Nanobody replacements against a ribosomal subunit interface protein

The target is the ribosomal subunit interface protein from Alphaproteobacteria: MTTPLEISFHGVDKSEALEARIQEKFARLHGHFDRITHARVVVSSPNRTDARAKMFTVKVDIGMPGQPPIVINSEGDYTDVFIALRDTFNAAQRKLDATAGKITNTAKRERARRKPAPNGAA

The starting nanobody, numbered sequentially along its chain, is: QVQLQESGGGLEQAGDSLRLSCAASGLTVSTSNMGWFRQAPGKEREFVAYILGRSGDTYYTNSVKGRFTISRDNAKNTVYLQMNSLKPEDTAVYYCARDRGRPGLDDLEEAYYWGQGTQVTVSS

Predicted starting complex, target first:
Amino acid sequence: MTTPLEISFHGVDKSEALEARIQEKFARLHGHFDRITHARVVVSSPNRTDARAKMFTVKVDIGMPGQPPIVINSEGDYTDVFIALRDTFNAAQRKLDATAGKITNTAKRERARRKPAPNGAA
Amino acid sequence: QVQLQESGGGLEQAGDSLRLSCAASGLTVSTSNMGWFRQAPGKEREFVAYILGRSGDTYYTNSVKGRFTISRDNAKNTVYLQMNSLKPEDTAVYYCARDRGRPGLDDLEEAYYWGQGTQVTVSS
Repeated sequence: MTTPLEISFHGVDKSEALEARIQEKFARLHGHFDRITHARVVVSSPNRTDARAKMFTVKVDIGMPGQPPIVINSEGDYTDVFIALRDTFNAAQRKLDATAGKITNTAKRERARRKPAPNGAA
Repeated sequence: QVQLQESGGGLEQAGDSLRLSCAASGLTVSTSNMGWFRQAPGKEREFVAYILGRSGDTYYTNSVKGRFTISRDNAKNTVYLQMNSLKPEDTAVYYCARDRGRPGLDDLEEAYYWGQGTQVTVSS
């Protein structure tokens, strides 16, 4: 199965490190969900008027057979694009797990319903 | 206990080819998601190539596409990186990696089991 991955940058300079990290994260995700047919990752920095801080957003669109695409957008203010990427791919993985109908409630119960500071999470 | 042992590194000239091997124990290569990373002096460890255990699908960083090929030999429980058209910028320690497969692991050093690395040096 060939899975096309499209990566787009808006207001963000391409870098080999960023592209490599996106390729790696998608490869890992596809390894867990073999029904993925395509994906698009968009990295944006709309903060053109704030010279003191650059903010990043990440959008991940994932296609699967016979269902609407799964779309995850990063939320909040990210000054580190790699953290935005991490959080968005983790949310995509959680949504894919829920769609597969096989997510165990044990993982969710162990993790308490924490709001935005999950850094000790498995 | 998972163990990964890389071999095949050496000193090459630009344009040469080299094949790296990663012998695995404590895991089954045919069902593991495996990769190669590299680390040049003074730089962060960088993704190079990845192979999915179930499908055999492959992923590459853009700078090596068309030059490097990841593959595996399931009978030998070994993953390979064939490196063609070597360039001086390919100089690095190359690490074999096995994905731990756990959700929520976001730190590269926690997301993978790592080998000890093998040095590849490419002179101009």

All structures and outcomes here are computed rather than measured, with each effect drawn from a comparison of predicted interfaces.

The first step changes the binder's Y to W at position 59 and P to S at position 103. Y59, in CDR2, lies against target F26 and A27 and hydrogen-bonds to H30, while P103, in CDR3, rests on target Q93. The thing to know about this pair is that it weakens the predicted interaction, so the start remains the working design. S103 still meets target Q93. W59 reaches target T3 and L5 but loses the hydrogen bond, which may be the cost.

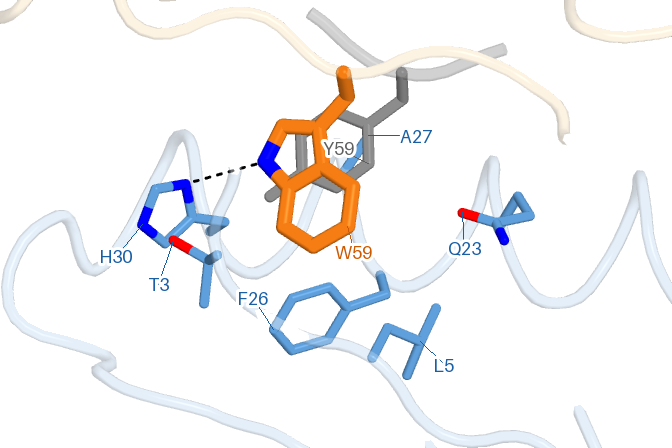
Y to W at position 59 near target F26, A27 and H30, with the old side chain gray, the new one orange and target residues blue. Only one of the repeated predictions is pictured each time, with dashes for its possible hydrogen bonds; only those that persist from model to model count as bonds in the text.

Next come Y to Q at position 50 and D to S at position 106. Y50 covers target A27 and R28, and D106 touches target R86. Predicted affinity falls far below that of the working design. The variant cannot be placed reliably, so its contacts offer no explanation, though losing an aromatic face or an acid beside an arginine could each matter.

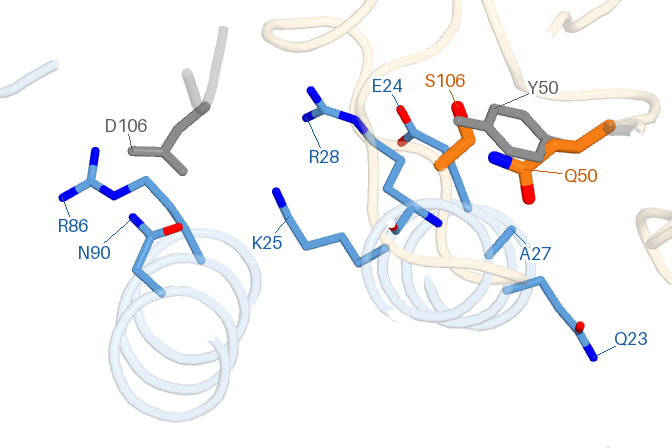
Y to Q at position 50 and D to S at position 106, overlaid on the earlier pose near target A27, R28 and R86.

The following step makes P to W at position 103 and L to K at position 108, both in CDR3. The proline touches target Q93, and the leucine grazes target E24. Relative to the working design, the pair is predicted to favor complex formation, and both replacements are carried forward. W103 spreads over target R28, L29, H32, F33 and Q93 and hydrogen-bonds to H32. K108 forms a salt bridge with target E24, despite the nearby positive R21. Added burial and charge pairing could both contribute.

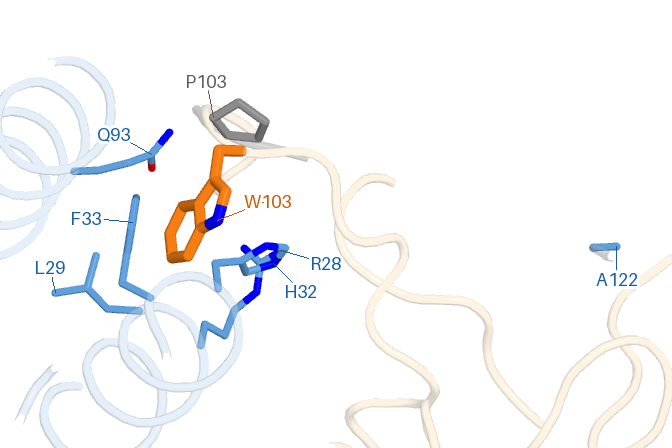
P to W at position 103 among target R28, L29, H32, F33 and Q93.

On that background come Y to D at position 59 and G to S at position 101. The tyrosine sits on target F26, A27 and H30, and the glycine brushes target H32. The prediction places this variant far below the working design. No dependable pose emerges, but a charge on a largely nonpolar patch or a less flexible CDR3 might be responsible.

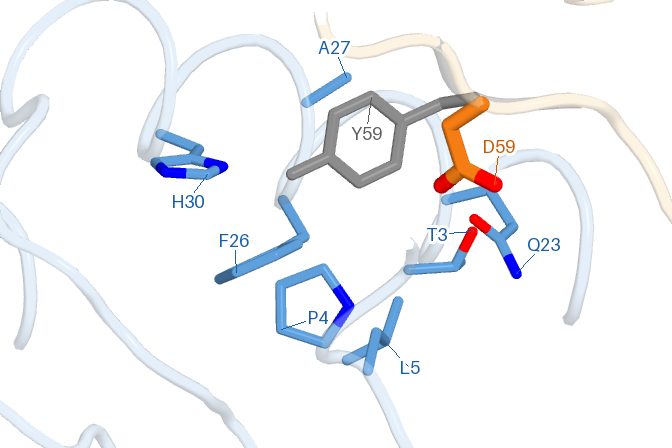
Y to D at position 59, overlaid on the earlier pose near target F26, A27 and H30.

Then we have R to P at position 102 and A to Q at position 111. Both old residues skim target R28, and R102 also skims target H32. Given these replacements, the binder is expected to bind worse. P102 settles against target H32 and Q93, and Q111 against R28. However, binder L105 loses its backbone hydrogen bond to target R28 and binder D106 its salt bridge to target K25, suggesting an unfavorable adjustment of the loop.

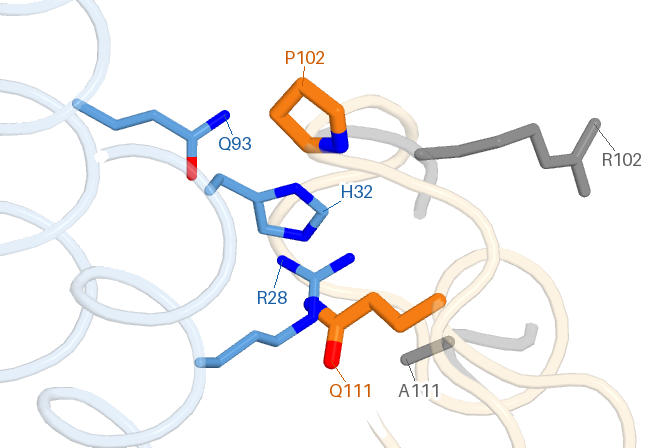
R to P at position 102 and A to Q at position 111, with target R28, H32 and Q93.

Y to G at position 59 comes with D to L at position 99, replacing the ring beside target H30 and the acid paired with target R28. The thing to know here is that the modelled interaction weakens greatly. The structure is too uncertain to read, but leucine cannot make that salt bridge, and glycine offers no side chain for packing.

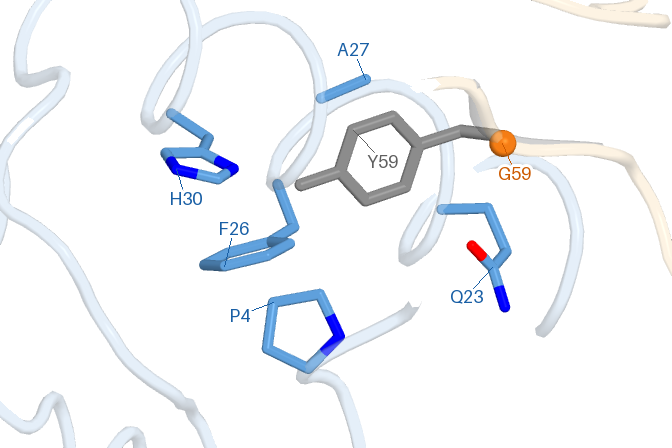
Y to G at position 59, overlaid on the earlier pose near target F26, A27 and H30.

The next replacements are R to N at position 54 and Y to V at position 59. R54 forms a salt bridge with target D34, and Y59 hydrogen-bonds to target H30. Predicted affinity is about retained, and the working design stays. N54 has no lasting contact, V59 lies on target Q23, F26 and A27, and binder E46 picks up target A20. Apparently neither lost polar interaction is essential.

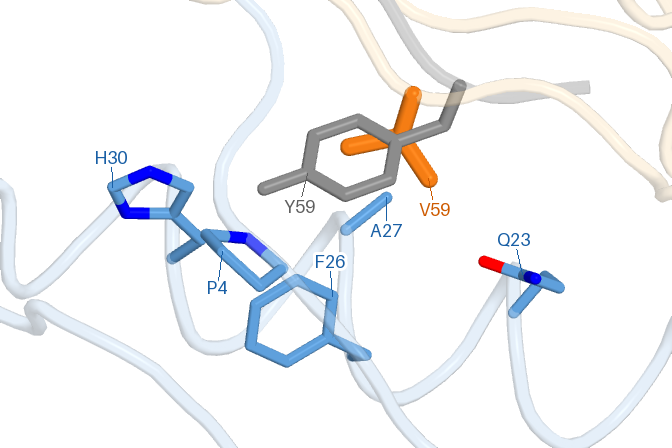
Y to V at position 59 beside target Q23, F26, A27 and H30.

Back in CDR3, the step is D to W at position 106 and A to D at position 111. D106 pairs with target K25, touches R86 and hydrogen-bonds to N90, while A111 just reaches target R28. Relative to the working design, this seems to disfavor the computed complex. W106 contacts target R21, K25, R28, R86 and N90, and D111 forms a salt bridge with R28. Those gains may not repay losing the bridge to target K25 and the backbone hydrogen bond from binder L105.

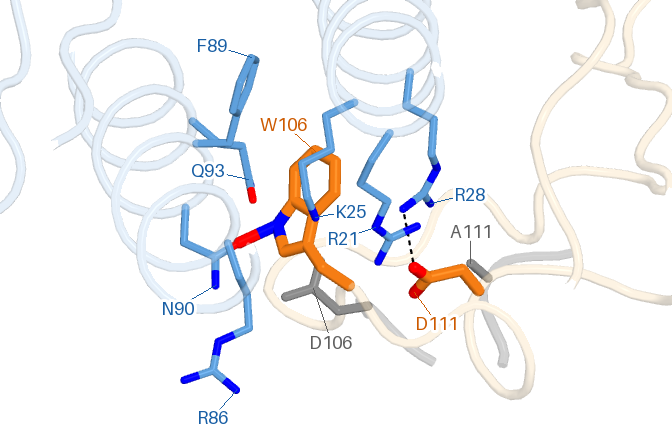
D to W at position 106 and A to D at position 111, with target K25, R28, R86 and N90.

Now N to R at position 33 joins G to S at position 101. N33, in CDR1, hydrogen-bonds to the backbone of target G31, and G101 lies at the edge of target H32. The calculation puts the pair far below the working design. Both new residues make only glancing contact, and the pose shifts, breaking links to target E19, R28 and D34 while adding one to Q23. There may be little room for larger side chains here.

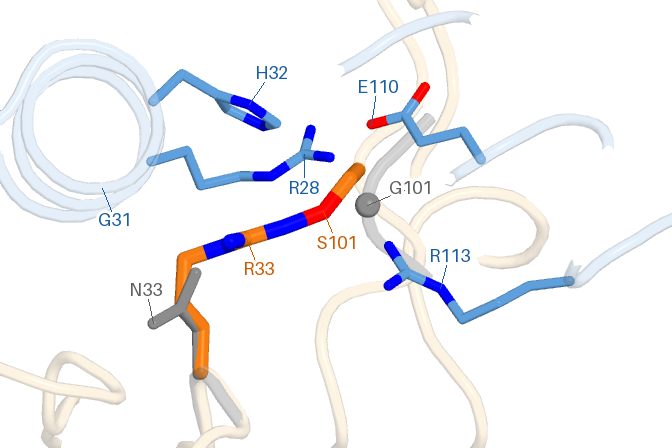
N to R at position 33 and G to S at position 101 near target R28, G31 and H32, with the old binder overlaid on the new pose.

The next step makes L to H at position 52 and W to F at position 103. L52 leans on target H30 and G31, and W103 fills the patch around target H32. With these changes, the binder is predicted to bind worse. H52 gains hydrogen bonds to the backbone of target A27 and G31. F103 touches target H32, Q93 and D97 but gives up R28, L29, F33 and the hydrogen bond, plausibly because its ring is smaller and has no donor.

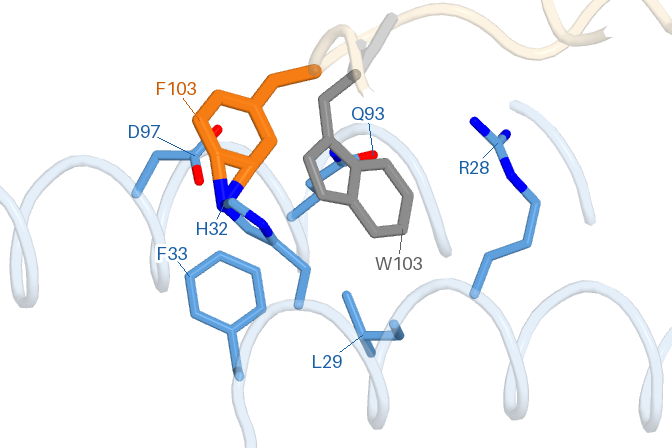
W to F at position 103 among target L29, H32, Q93 and D97.

In CDR2, D to F at position 57 accompanies Y to S at position 59. D57 hardly reaches target T2 and H30, whereas Y59 covers target F26, A27 and H30. The point to note is that the predicted interaction is about unchanged, and neither replacement is kept. F57 rests on target P4 and H30, while S59 only grazes A27, so one ring may compensate for the other.

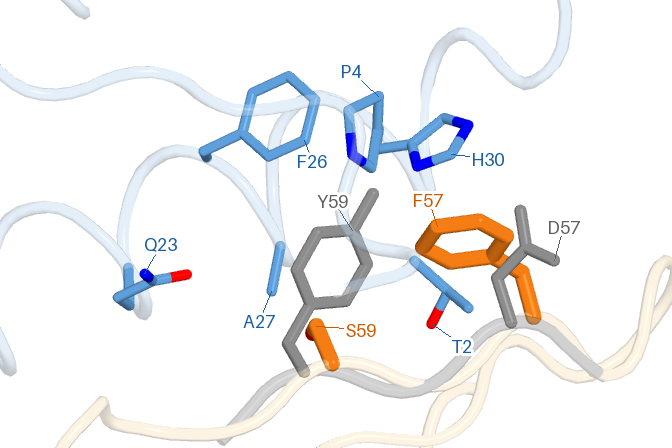
D to F at position 57 and Y to S at position 59, with target P4, A27 and H30.

Then come N to I at position 33 and K to R at position 108, whose old side chains engage the target's G31 backbone and E24, respectively. Computed affinity is sharply diminished, and no trustworthy arrangement remains to inspect. Arginine keeps the charge, whereas the isoleucine side chain cannot hydrogen-bond, making position 33 the likelier but unproven cause.

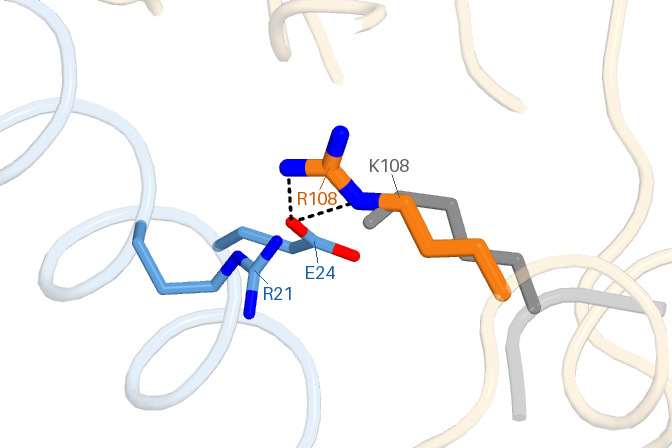
K to R at position 108 beside target R21 and E24.

L to F at position 27 is paired with Y to W at position 59. Binder L27 has no regular contact, and Y59 holds its hydrogen bond to target H30. Compared with the working design, complex formation is predicted to be less favorable. F27 stays off the interface. W59 adds target T3 but again loses that bond, and binder R54 and L105 lose their polar links too. Two setbacks with tryptophan suggest it is too bulky here, though it is not tested alone.

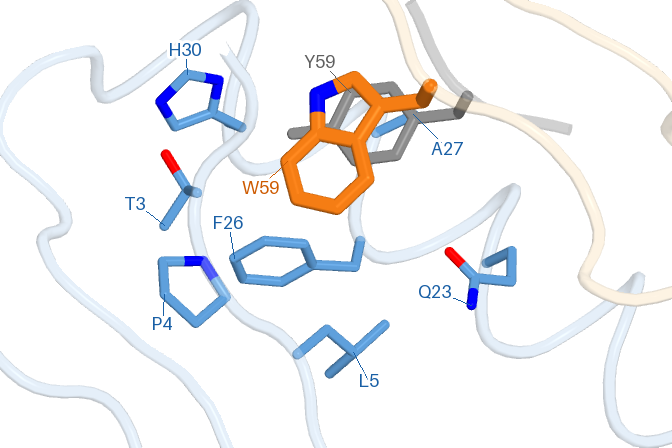
Y to W at position 59 near target T3, F26, A27 and H30.

The following step makes Y to N at position 50 and Y to F at position 59. Both tyrosines touch target A27, with Y50 extending to R28 and Y59 to F26 and H30. The prediction ranks this far below the working design. F59 preserves the packing without the hydrogen bond, while N50 scarcely meets target A27. Since valine and serine variants tolerate losing that bond, the missing ring at position 50 is the stronger suspect.

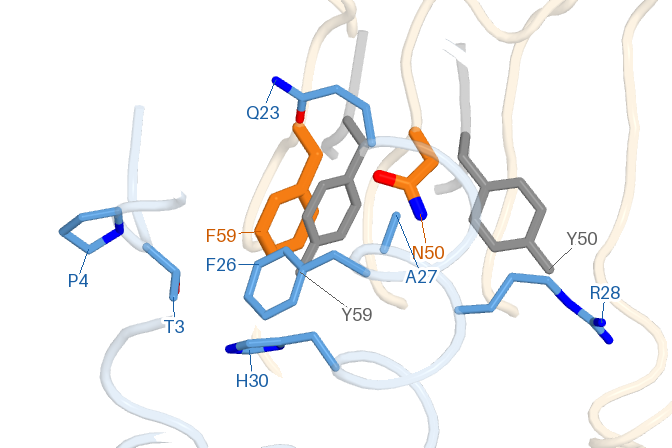
Y to N at position 50 and Y to F at position 59, with target F26, A27, R28 and H30.

Next are G to S at position 104 and L to V at position 105. G104 brushes target Q93, and the L105 backbone hydrogen-bonds to target R28. Given both, the binder is expected to bind about as before, so the working design stands. V105 keeps that bond, which needs no particular side chain, and the S104 backbone bonds to target Q93. Contacts also appear with target E16 and R21, leaving the lack of gain unexplained.

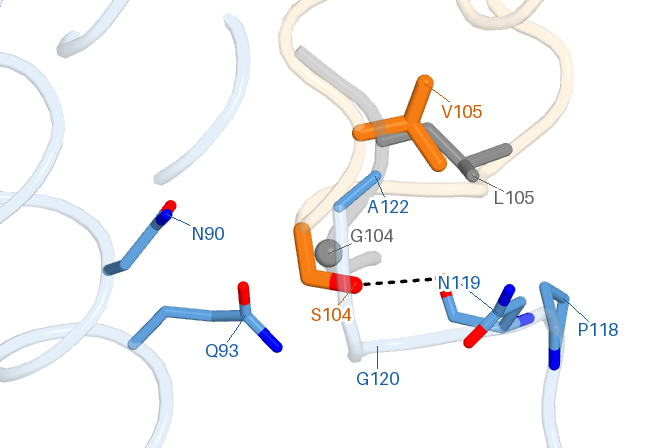
G to S at position 104 and L to V at position 105, near target N90 and Q93.

G to L at position 101 comes with W to E at position 103. The glycine skims target H32, and the tryptophan spans the patch from target R28 to Q93. What matters about this pair is that it greatly weakens the predicted interaction. L101 makes only light contact, while E103 loses the packing and approaches target D97. Lost burial and repulsion between acids probably contribute, although every variant replacing G101 also fares badly.

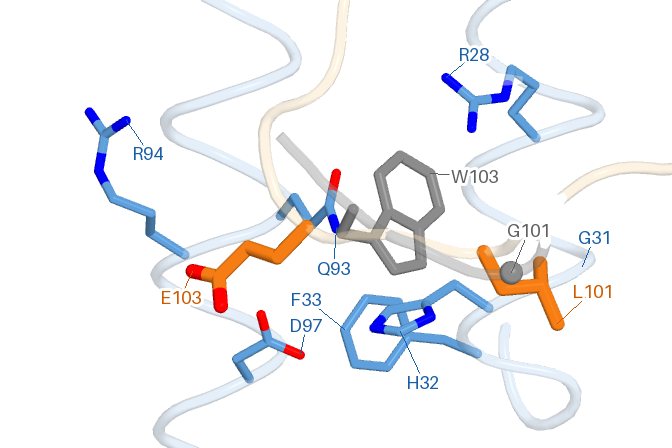
G to L at position 101 and W to E at position 103, with target H32, Q93 and D97.

Another step combines D to Y at position 57 with Y to H at position 59. D57 only fringes target T2 and H30, and Y59 sits on target F26, A27 and H30. Predicted affinity improves over the working design, and both replacements are kept. Y57 lies against target M1, T2 and H30, while H59 preserves the old packing and hydrogen bond. Adding a ring without sacrificing its neighbor's contacts may outweigh the links lost at binder R54 and L105.

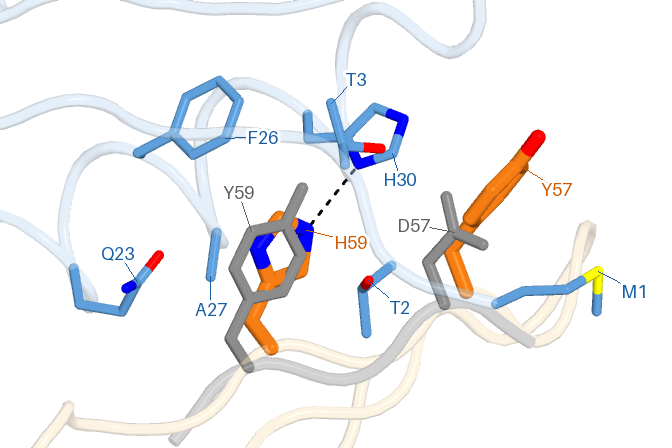
D to Y at position 57 and Y to H at position 59, with target M1, T2, F26, A27 and H30.

From there come H to N at position 59 and K to Y at position 108. H59 touches target F26, A27 and H30, and K108 pairs with target E24. Relative to the working design, the pair seems to strongly disfavor the modelled complex. N59 retains only target A27, and Y108 trades the salt bridge for a hydrogen bond to target R21. Either loss could account for the drop.

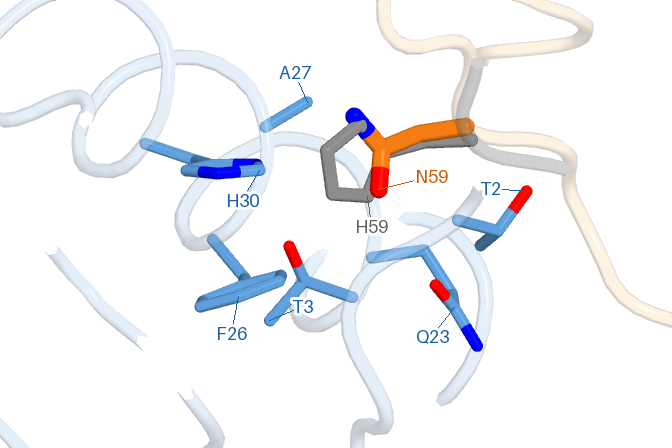
H to N at position 59 beside target F26, A27 and H30.

The best design overall carries Y57, H59, W103 and K108. Its interface is modelled with confidence, and it is predicted to bind far better than the start: QVQLQESGGGLEQAGDSLRLSCAASGLTVSTSNMGWFRQAPGKEREFVAYILGRSGYTHYTNSVKGRFTISRDNAKNTVYLQMNSLKPEDTAVYYCARDRGRWGLDDKEEAYYWGQGTQVTVSS

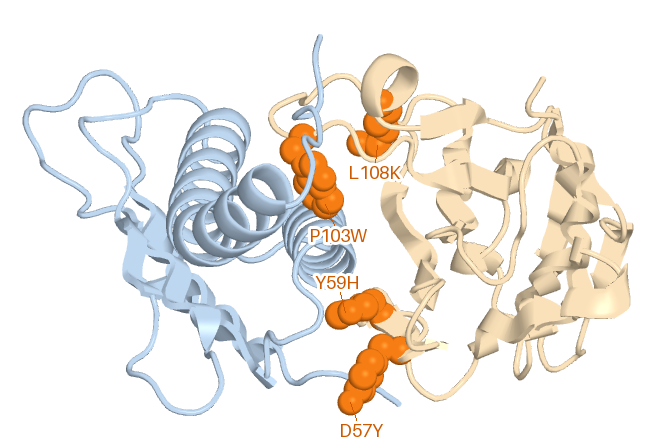
The whole final complex, with the target pale blue, the binder pale orange and side chains that differ from the start as orange spheres.

The predictions favor a binder that lays rings along the target helix from A20 to H32 and pairs the nearby charges. Binder F37, F47, Y50 and Y112 supply aromatic packing, and tryptophan at 103 combines broad coverage with a hydrogen bond to target H32. Tyrosine at 57 reaches the target's N terminus alongside histidine at 59, a position that accepts valine or serine in some combinations. The favored charges are binder D99 against target R28, D106 against target R21 and K25, and K108 against target E24.

The predictions argue against removing the ring at binder position 50, replacing N33 or G101, placing an acid at 103, or using tryptophan, aspartate, glycine or asparagine at 59. Extra contacts are no assurance of a gain, especially when they cost the charge pairing at 106. Because every step changes two residues, each of these single-position preferences remains an inference.